Designing a minibinder against a Helicobacter bilis DUF3887 protein

A phenylalanine near the C-terminus of our target, the DUF3887 domain-containing protein from Helicobacter bilis, offers its aromatic ring to a 64-residue minibinder. Every structure and binding outcome here is computed rather than measured.

The target sequence is: MRKMFVSCVASAMLFGVFSGCGSAVPSCDDKAVQDVLTTIIQDQLDSMQIVRKDDDNMTYKYSTFMTEKVEEQAKKVVCKAQVAITDKRNNGVLSEQFIHYSARMTDDKQSVYVELLQPLSFGGFGFDDE

The starting binder is: SEEVERKYEEEKRAAFRFYVKVRGMSEEEARRLLNDPEYERKLRRLAEAMVNGGSVFDWFVKAQ

Folding the sequences together gives this model.
Amino acid sequence: MRKMFVSCVASAMLFGVFSGCGSAVPSCDDKAVQDVLTTIIQDQLDSMQIVRKDDDNMTYKYSTFMTEKVEEQAKKVVCKAQVAITDKRNNGVLSEQFIHYSARMTDDKQSVYVELLQPLSFGGFGFDDE
Amino acid sequence: SEEVERKYEEEKRAAFRFYVKVRGMSEEEARRLLNDPEYERKLRRLAEAMVNGGSVFDWFVKAQ
Repeated sequence: MRKMFVSCVASAMLFGVFSGCGSAVPSCDDKAVQDVLTTIIQDQLDSMQIVRKDDDNMTYKYSTFMTEKVEEQAKKVVCKAQVAITDKRNNGVLSEQFIHYSARMTDDKQSVYVELLQPLSFGGFGFDDE
Repeated sequence: SEEVERKYEEEKRAAFRFYVKVRGMSEEEARRLLNDPEYERKLRRLAEAMVNGGSVFDWFVKAQ
């Protein structure tokens, strides 16, 4: 306990360490969170018969991350972000829409728990602007 | 509710346009899919989740 605390204080000055030492709440843009989001979205798109789960031609990129709420007791962050789904073969944009999701660490801190709070909309799959 | 039904019809129209124009389905094939009772139930649950918030249970995978 004291070894880790001393290491944090001694090495980082206060402003350089505070981002990592006490956070039990994931950031909306964490890579692990984005990876889970992609899995969830792929499963949903397969169910909607939009993109098959095994389709390797789509890319999923996230941007415009916004923290909407931090539920400190639950150690959960509620987020908004944009997902862009593009076809690698022609760089065509299949969809760009905002998503709402939550993320929290499991109690053992080994994984993230992510929920997509609303499904993707068919209206977010535009084609009139080609 | 009226709000959910309105959203369902909106999503159904958007799905039809997607299947025909983006996926290249024939209009007949797209109508058969969208009028399938099982698919209609799934799309209504989707609309409910969009309106009321909350998970669409058959379509969501919980985090790992």

At the start, binder Ala14, Ala15, Phe18 and Tyr19 in helix 1 and Leu43 in helix 3 surround that ring, target Phe122. Helix 3 also covers target Pro119, while helix 4 meets target Gln44, Ser47 and Met48. This design is the current lead, and a variant's changes carry forward only if it outperforms the lead.

Does p.Ala14His + p.Leu43Ile leave binding unchanged? No, predicted binding goes down. Both binder positions still touch target Phe122, and the larger histidine also reaches target Gly123. The binder shifts, however, and its Trp59 loses target Ser47. Crowding beside the ring is plausible, though either change could be responsible.

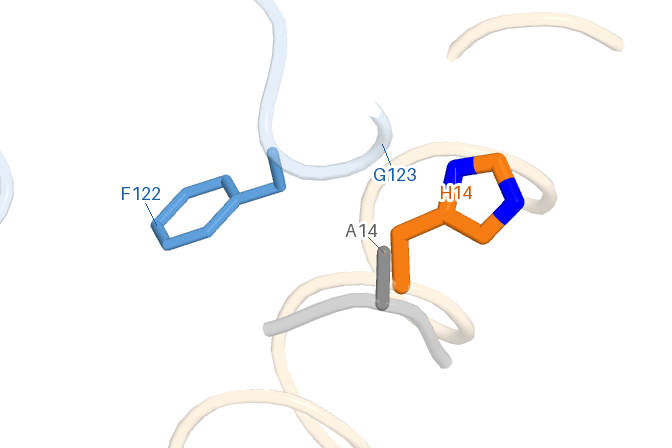
Binder p.Ala14His, with the old side chain gray, the new one orange, and target Phe122 and Gly123 blue. Dashes in these pictures mark polar contacts in a single prediction; a bond that most other predictions lack is treated as absent in the text.

If the current lead acquires p.Phe18Lys + p.Lys62Glu, which way does binding move? Sharply downward, the prediction says. Binder Phe18 lies among target Ile50, Leu94, Phe122 and Phe125, whereas Lys62 in binder helix 4 only grazes target Tyr113 and Val114. The variant cannot be placed reliably, so its contacts are unknown, but a charged lysine probably suits that oily patch poorly.

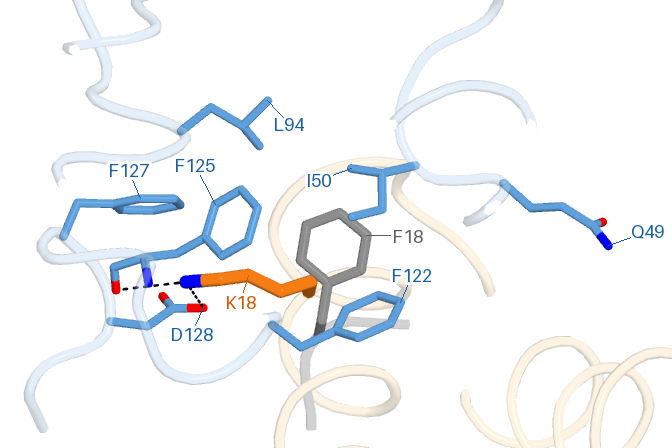
Binder p.Phe18Lys among target Ile50, Leu94, Phe122 and Phe125.

What does p.Ala49Pro + p.Gly54Asn do to complex formation? It is predicted to be disfavoured. Binder Ala49 in helix 3 rests on target Pro119, and binder Gly54, in a loop, skims target Leu117. Neither replacement holds a contact, and the binder repositions. Proline lacks the amide hydrogen that a helix normally uses, so it may distort helix 3.

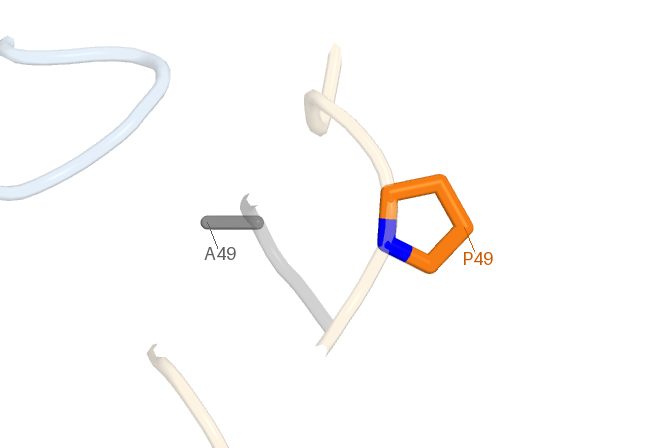
Binder p.Ala49Pro, with the old binder laid onto the new pose and no target residue near enough to draw.

Does p.Ala14His + p.Leu43Val hurt binding? Yes, it is predicted to hurt. The histidine again touches target Phe122 and Gly123, while the shorter valine loses leucine's contact with that ring. The pose moves, and binder Phe60 leaves target Leu116. Suspicion falls on the recurring histidine, but binder Leu43 is replaced on both occasions too.

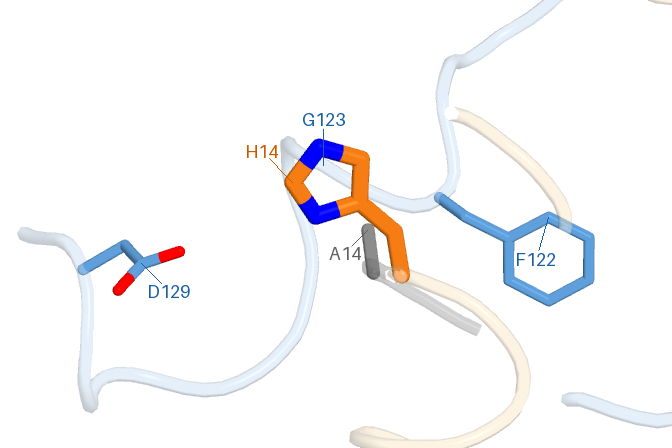
Binder p.Ala14His beside target Phe122, Gly123 and Asp129.

Does p.Phe57Gln + p.Phe60Leu leave binding unchanged? No, predicted binding rises greatly, and this variant becomes the current lead. In binder helix 4, Phe57 has no stable partner, but Gln57 lies against target Ile40 and hydrogen bonds to the backbone of target Val114 and Leu116. An amide can both donate and accept hydrogen bonds, which suits exposed strand backbone.

Binder position 60 trades target Leu116 and Pro119 for Asp43. As the binder resettles, its Tyr39 bonds to the backbone of target Met48, its Lys42 bonds to target Ser47, and its Val56 meets target Ile40. The credit belongs to the pair of changes.

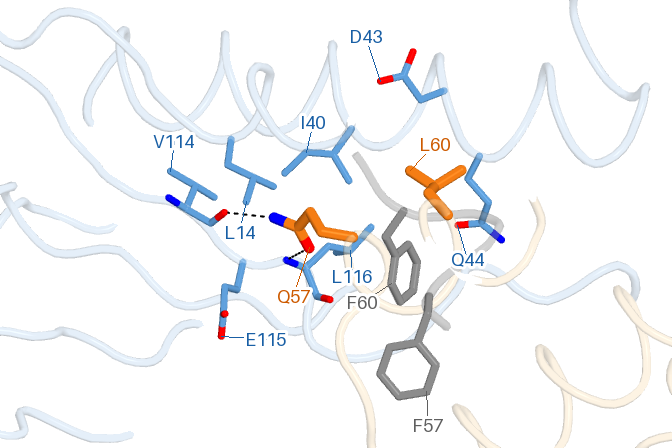
Binder p.Phe57Gln + p.Phe60Leu with target Ile40, Asp43, Val114 and Leu116.

Suppose the current lead takes on p.Ala15Ile + p.Gln57Tyr: where does binding go? Downward, according to the prediction. Binder Ile15 adds target Ile50 to alanine's contact with Phe122, but binder Phe18 and Tyr19 come off that ring. The new tyrosine keeps target Ile40 without glutamine's backbone bonds. Either loss could outweigh the added packing.

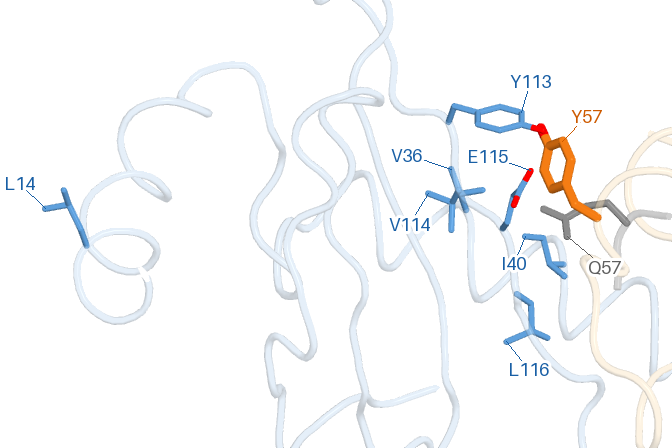
Binder p.Gln57Tyr near target Ile40, Val114 and Leu116.

How does complex formation fare with p.Phe18Leu + p.Met50Ala? It is predicted to be less favourable. Binder Leu18 retains target Ile50, Phe122 and Phe125 but misses Leu94. In binder helix 3, Ala50 keeps target Pro119 and gives up Ser121. Both replacements are nonpolar but smaller, suggesting that reach matters as well as greasiness.

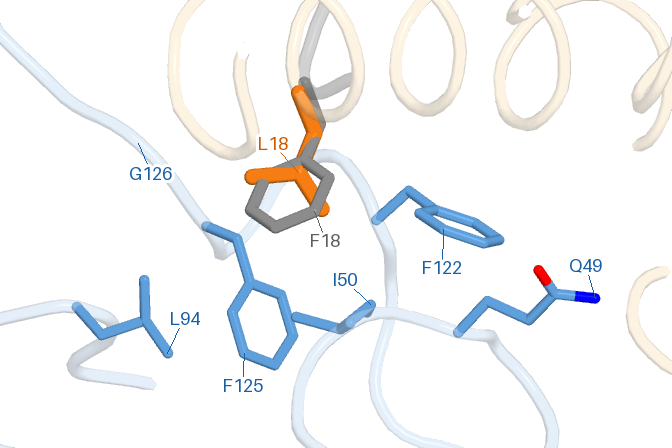
Binder p.Phe18Leu facing target Ile50, Leu94, Phe122 and Phe125.

Does p.Arg23His + p.Leu33Ser harm binding? Yes, modelled binding weakens. In the current lead, Arg23 of helix 1 only brushes target Ile50, whereas histidine presses against it and bonds to its backbone. But serine in binder helix 2 loses leucine's contact with target Gln49, and binder Tyr39 loses its bond to target Met48. The local gain apparently fails to cover these costs.

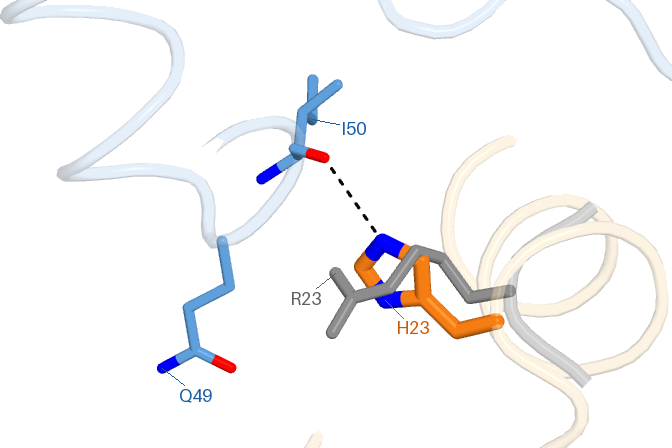
Binder p.Arg23His next to target Gln49 and Ile50.

Is binding the same after p.Leu46Met + p.Gln57Leu? No, it is predicted to fall. Methionine in binder helix 3 preserves leucine's contacts with target Met48 and Pro119. Binder Leu57, however, hardly reaches target Leu116, and the pose changes. Its side chain cannot hydrogen bond to the target strand as glutamine does, making it the likelier cause.

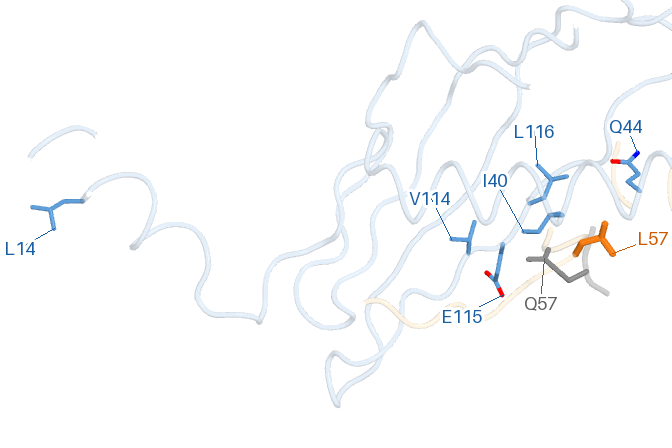
Binder p.Gln57Leu with target Ile40, Val114 and Leu116.

If p.Glu11Asn + p.Leu46Tyr enters the current lead, which direction does binding take? A steep drop is predicted. Glu11 in binder helix 1 hydrogen bonds to target Ser121 and the backbone of Phe122, while binder Leu46 fits against target Met48 and Pro119. No trustworthy arrangement emerges for the variant, so we can only guess that asparagine is too short, tyrosine too bulky, or both.

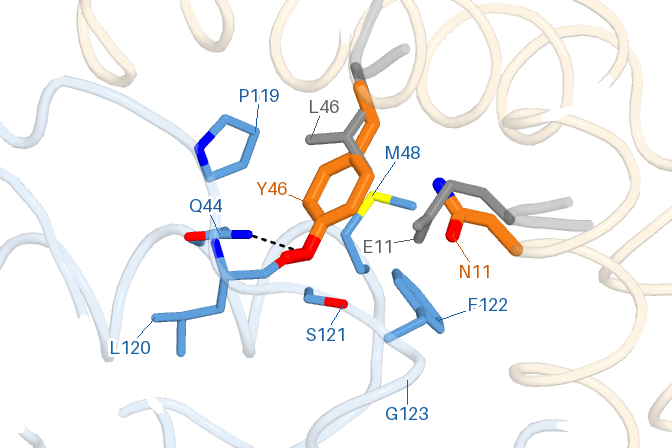
Binder p.Glu11Asn + p.Leu46Tyr with target Met48, Pro119, Ser121 and Phe122.

What should p.Ala14Asn + p.Trp59Met do to complex formation? It is predicted to be strongly disfavoured. Asparagine extends beyond target Phe122 to Gly123. In binder helix 4, the broad tryptophan ring spans target Gln44, Ser47 and Met48, whereas methionine finds no lasting contact. Hydrogen bonds from binder Tyr39 and Lys42 to that stretch also go, so the ring may help seat its neighbours.

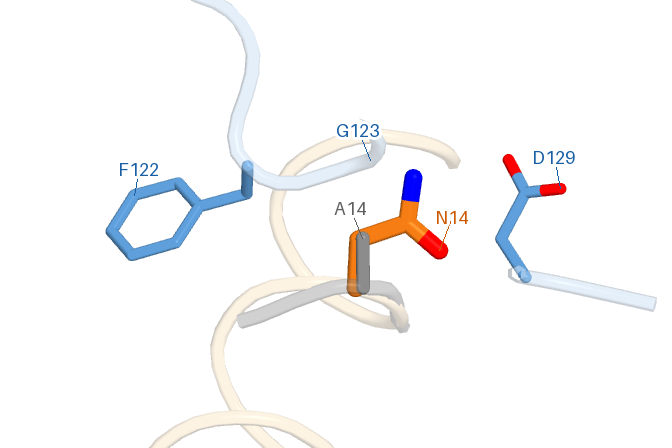
Binder p.Ala14Asn beside target Phe122, Gly123 and Asp129.

Does p.Ala14Arg + p.Ser55Pro hurt binding? Yes, badly, in the prediction. Arginine adds target Gly123 to alanine's contact with Phe122. In the binder loop, serine's glancing contact with target Leu116 and Leu117 gives way to proline against target Glu115. Meanwhile binder Tyr39 and Lys42 lose their bonds to target Met48 and Ser47. Either arginine's bulk or a stiffer loop might disturb the fit.

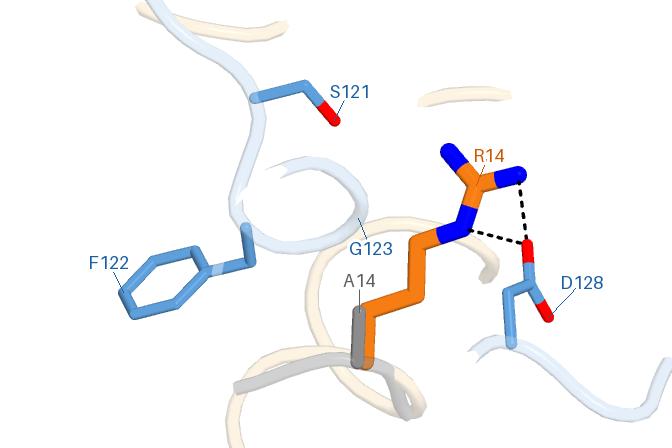
Binder p.Ala14Arg near target Ser121, Phe122 and Gly123.

Does p.Tyr19Pro + p.Leu33Gln leave binding as it is? No, computed binding falls a long way. Binder Tyr19 touches target Gln49 and Phe122 and bonds to the backbone of Met48, while proline reaches only target Ile50. Binder position 33 keeps target Gln49. Proline is thus the stronger suspect, since it removes a ring and may also bend helix 1.

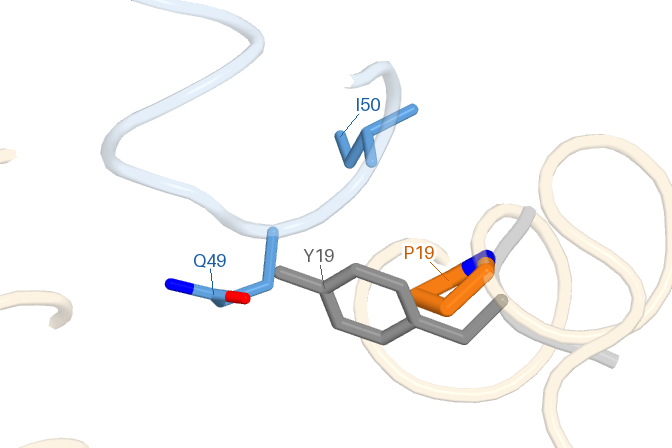
Binder p.Tyr19Pro by target Gln49 and Ile50, with the old binder laid onto the new pose.

Were the current lead to carry p.Tyr19Ser + p.Tyr39His, where would binding move? Far downward, by prediction. These tyrosines, in binder helices 1 and 3, both bond to the backbone of target Met48, and neither replacement stays in touch with the target. Serine also forfeits the packing against target Gln49 and Phe122, so this variant cannot separate lost packing from lost hydrogen bonds.

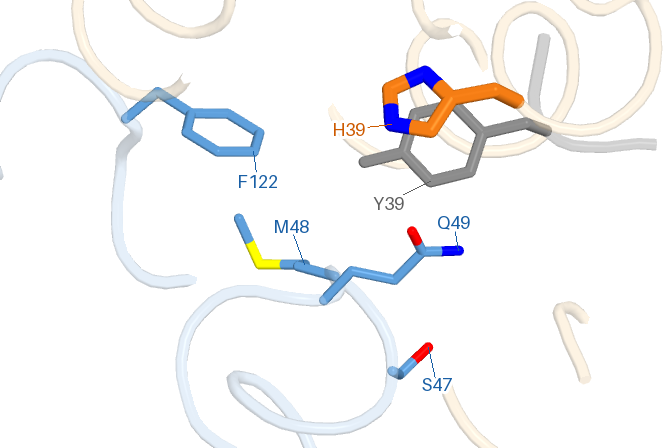
Binder p.Tyr39His with target Ser47, Met48, Gln49 and Phe122.

What follows for complex formation from p.Gln57Ile + p.Val61Leu? It is expected to be disfavoured. Binder position 61, in helix 4, has no consistent target contact before or after. Isoleucine keeps target Ile40 but drops the backbone bonds to Val114 and Leu116. Tyrosine and leucine lose them too, which supports the inference that glutamine's amide matters.

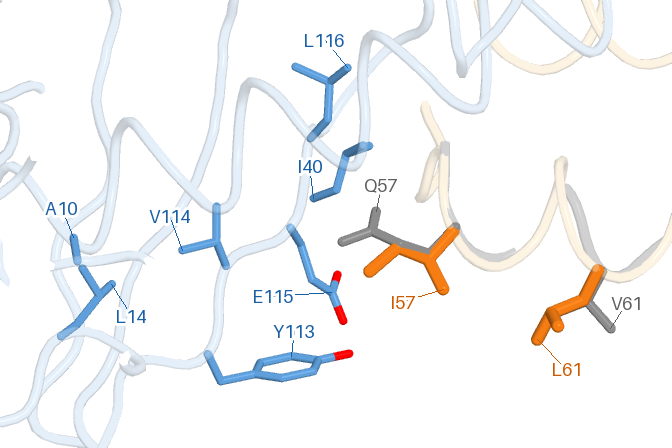
Binder p.Gln57Ile + p.Val61Leu near target Ile40, Val114 and Leu116.

Does p.Lys42Arg + p.Leu46Arg damage binding? Yes, the predicted damage is large. Lys42 in binder helix 3 bonds to the side chain and backbone of target Ser47, which its replacement merely grazes. Binder Arg46 keeps target Met48 and Pro119 and adds a backbone bond to Leu120, but the binder shifts and its Val56 leaves target Ile40 and Gln44. A long, charged residue may fit this nonpolar spot poorly.

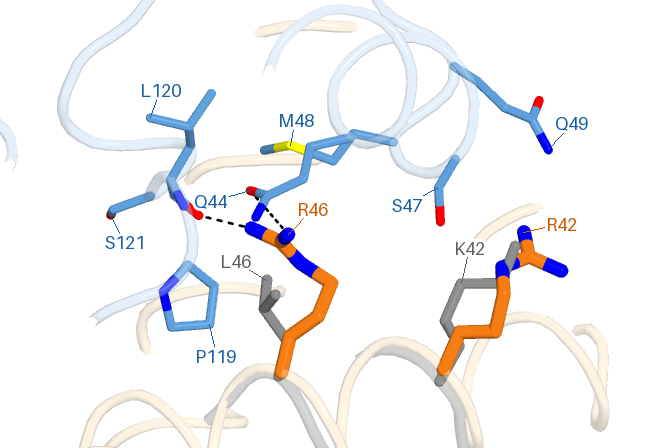
Binder p.Lys42Arg + p.Leu46Arg with target Ser47, Met48, Pro119 and Leu120.

Is binding unaffected by p.Glu11Leu + p.Val22Leu? No, it is predicted to drop sharply. Binder Leu11 scarcely meets target Phe122 and cannot reproduce glutamate's hydrogen bonds there or to target Ser121. Farther along binder helix 1, Leu22 exchanges valine's faint contacts with target Leu94 and Gly126 for packing against Phe125, while binder Tyr19 leaves target Phe122. The missing polar anchor is a plausible cause.

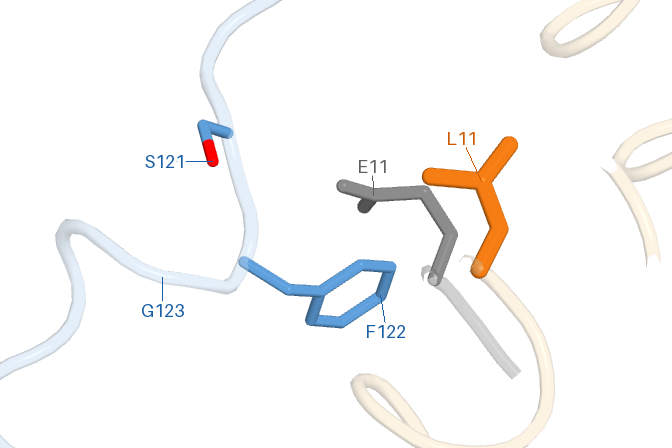
Binder p.Glu11Leu beside target Ser121, Phe122 and Gly123.

If the current lead acquires p.Tyr19Phe + p.Ser55Thr, which way does binding move? Upward, the prediction says, and this variant becomes the current lead. Phenylalanine keeps target Phe122 while giving up Gln49 and the backbone bond to Met48. Threonine settles against target Glu115, where serine only skims the next residues along. Binder Lys21 gains target Phe127, and binder Tyr39 adds packing against target Met48.

Set beside proline and serine at binder position 19, this suggests that the ring matters more than the hydroxyl, though neither change is tested alone. Touching target Glu115 is no guarantee, since binder Pro55 does that too.

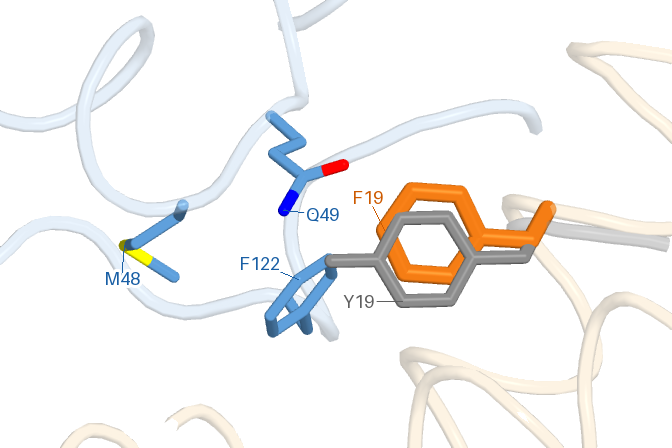
Binder p.Tyr19Phe with target Met48, Gln49 and Phe122.

How does complex formation respond to p.Val22Met + p.Trp59Met? It is predicted to be disfavoured. Binder Met22 firms up valine's light contact with target Gly126. Binder Met59 abandons tryptophan's place on target Gln44, Ser47 and Met48 for Val36, Thr39 and Ile40, with a main-chain bond to Val114. Binder Val56 loses target Ile40 and Gln44, and the new contacts apparently do not replace the old.

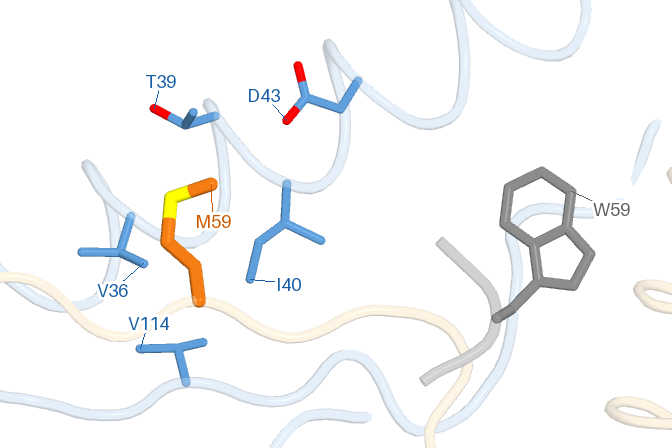
Binder p.Trp59Met near target Val36, Thr39, Ile40 and Val114, with the old binder laid onto the new pose.

The best design overall therefore carries p.Tyr19Phe + p.Ser55Thr + p.Phe57Gln + p.Phe60Leu. Its interface is modelled with confidence, and its predicted binding is far better than at the start.

Its sequence is: SEEVERKYEEEKRAAFRFFVKVRGMSEEEARRLLNDPEYERKLRRLAEAMVNGGTVQDWLVKAQ

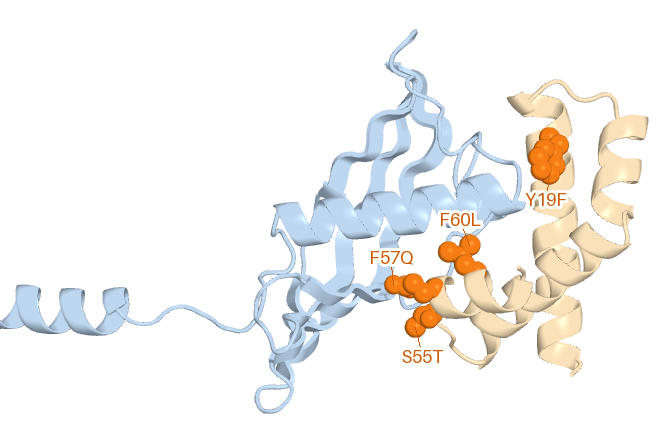
The final complex, with the target pale blue, the binder pale orange and side chains that differ from the start as orange spheres.

So what does this target want? Because the changes come in pairs, each preference is an inference. Around target Phe122, the predictions favour aromatic rings at binder positions 18 and 19, a small Ala14 and a nonpolar Leu43, with binder Glu11 hydrogen bonding alongside. Over target Pro119 they favour nonpolar binder Leu46 and Met50. Along target Gln44, Ser47 and Met48, they favour binder Trp59 for breadth, with binder Tyr39 and Lys42 supplying hydrogen bonds. Between target Ile40 and the strand at Val114 to Leu116, they favour the amide of binder Gln57, accompanied by binder Thr55, Val56 and Leu60.

On the binder, the predictions argue against extra bulk at 14, charge at 18 or 46, proline in the helices at 19 or 49, loss of the ring at 59, and greasy replacements for the hydrogen-bonding side chains at 11 and 57.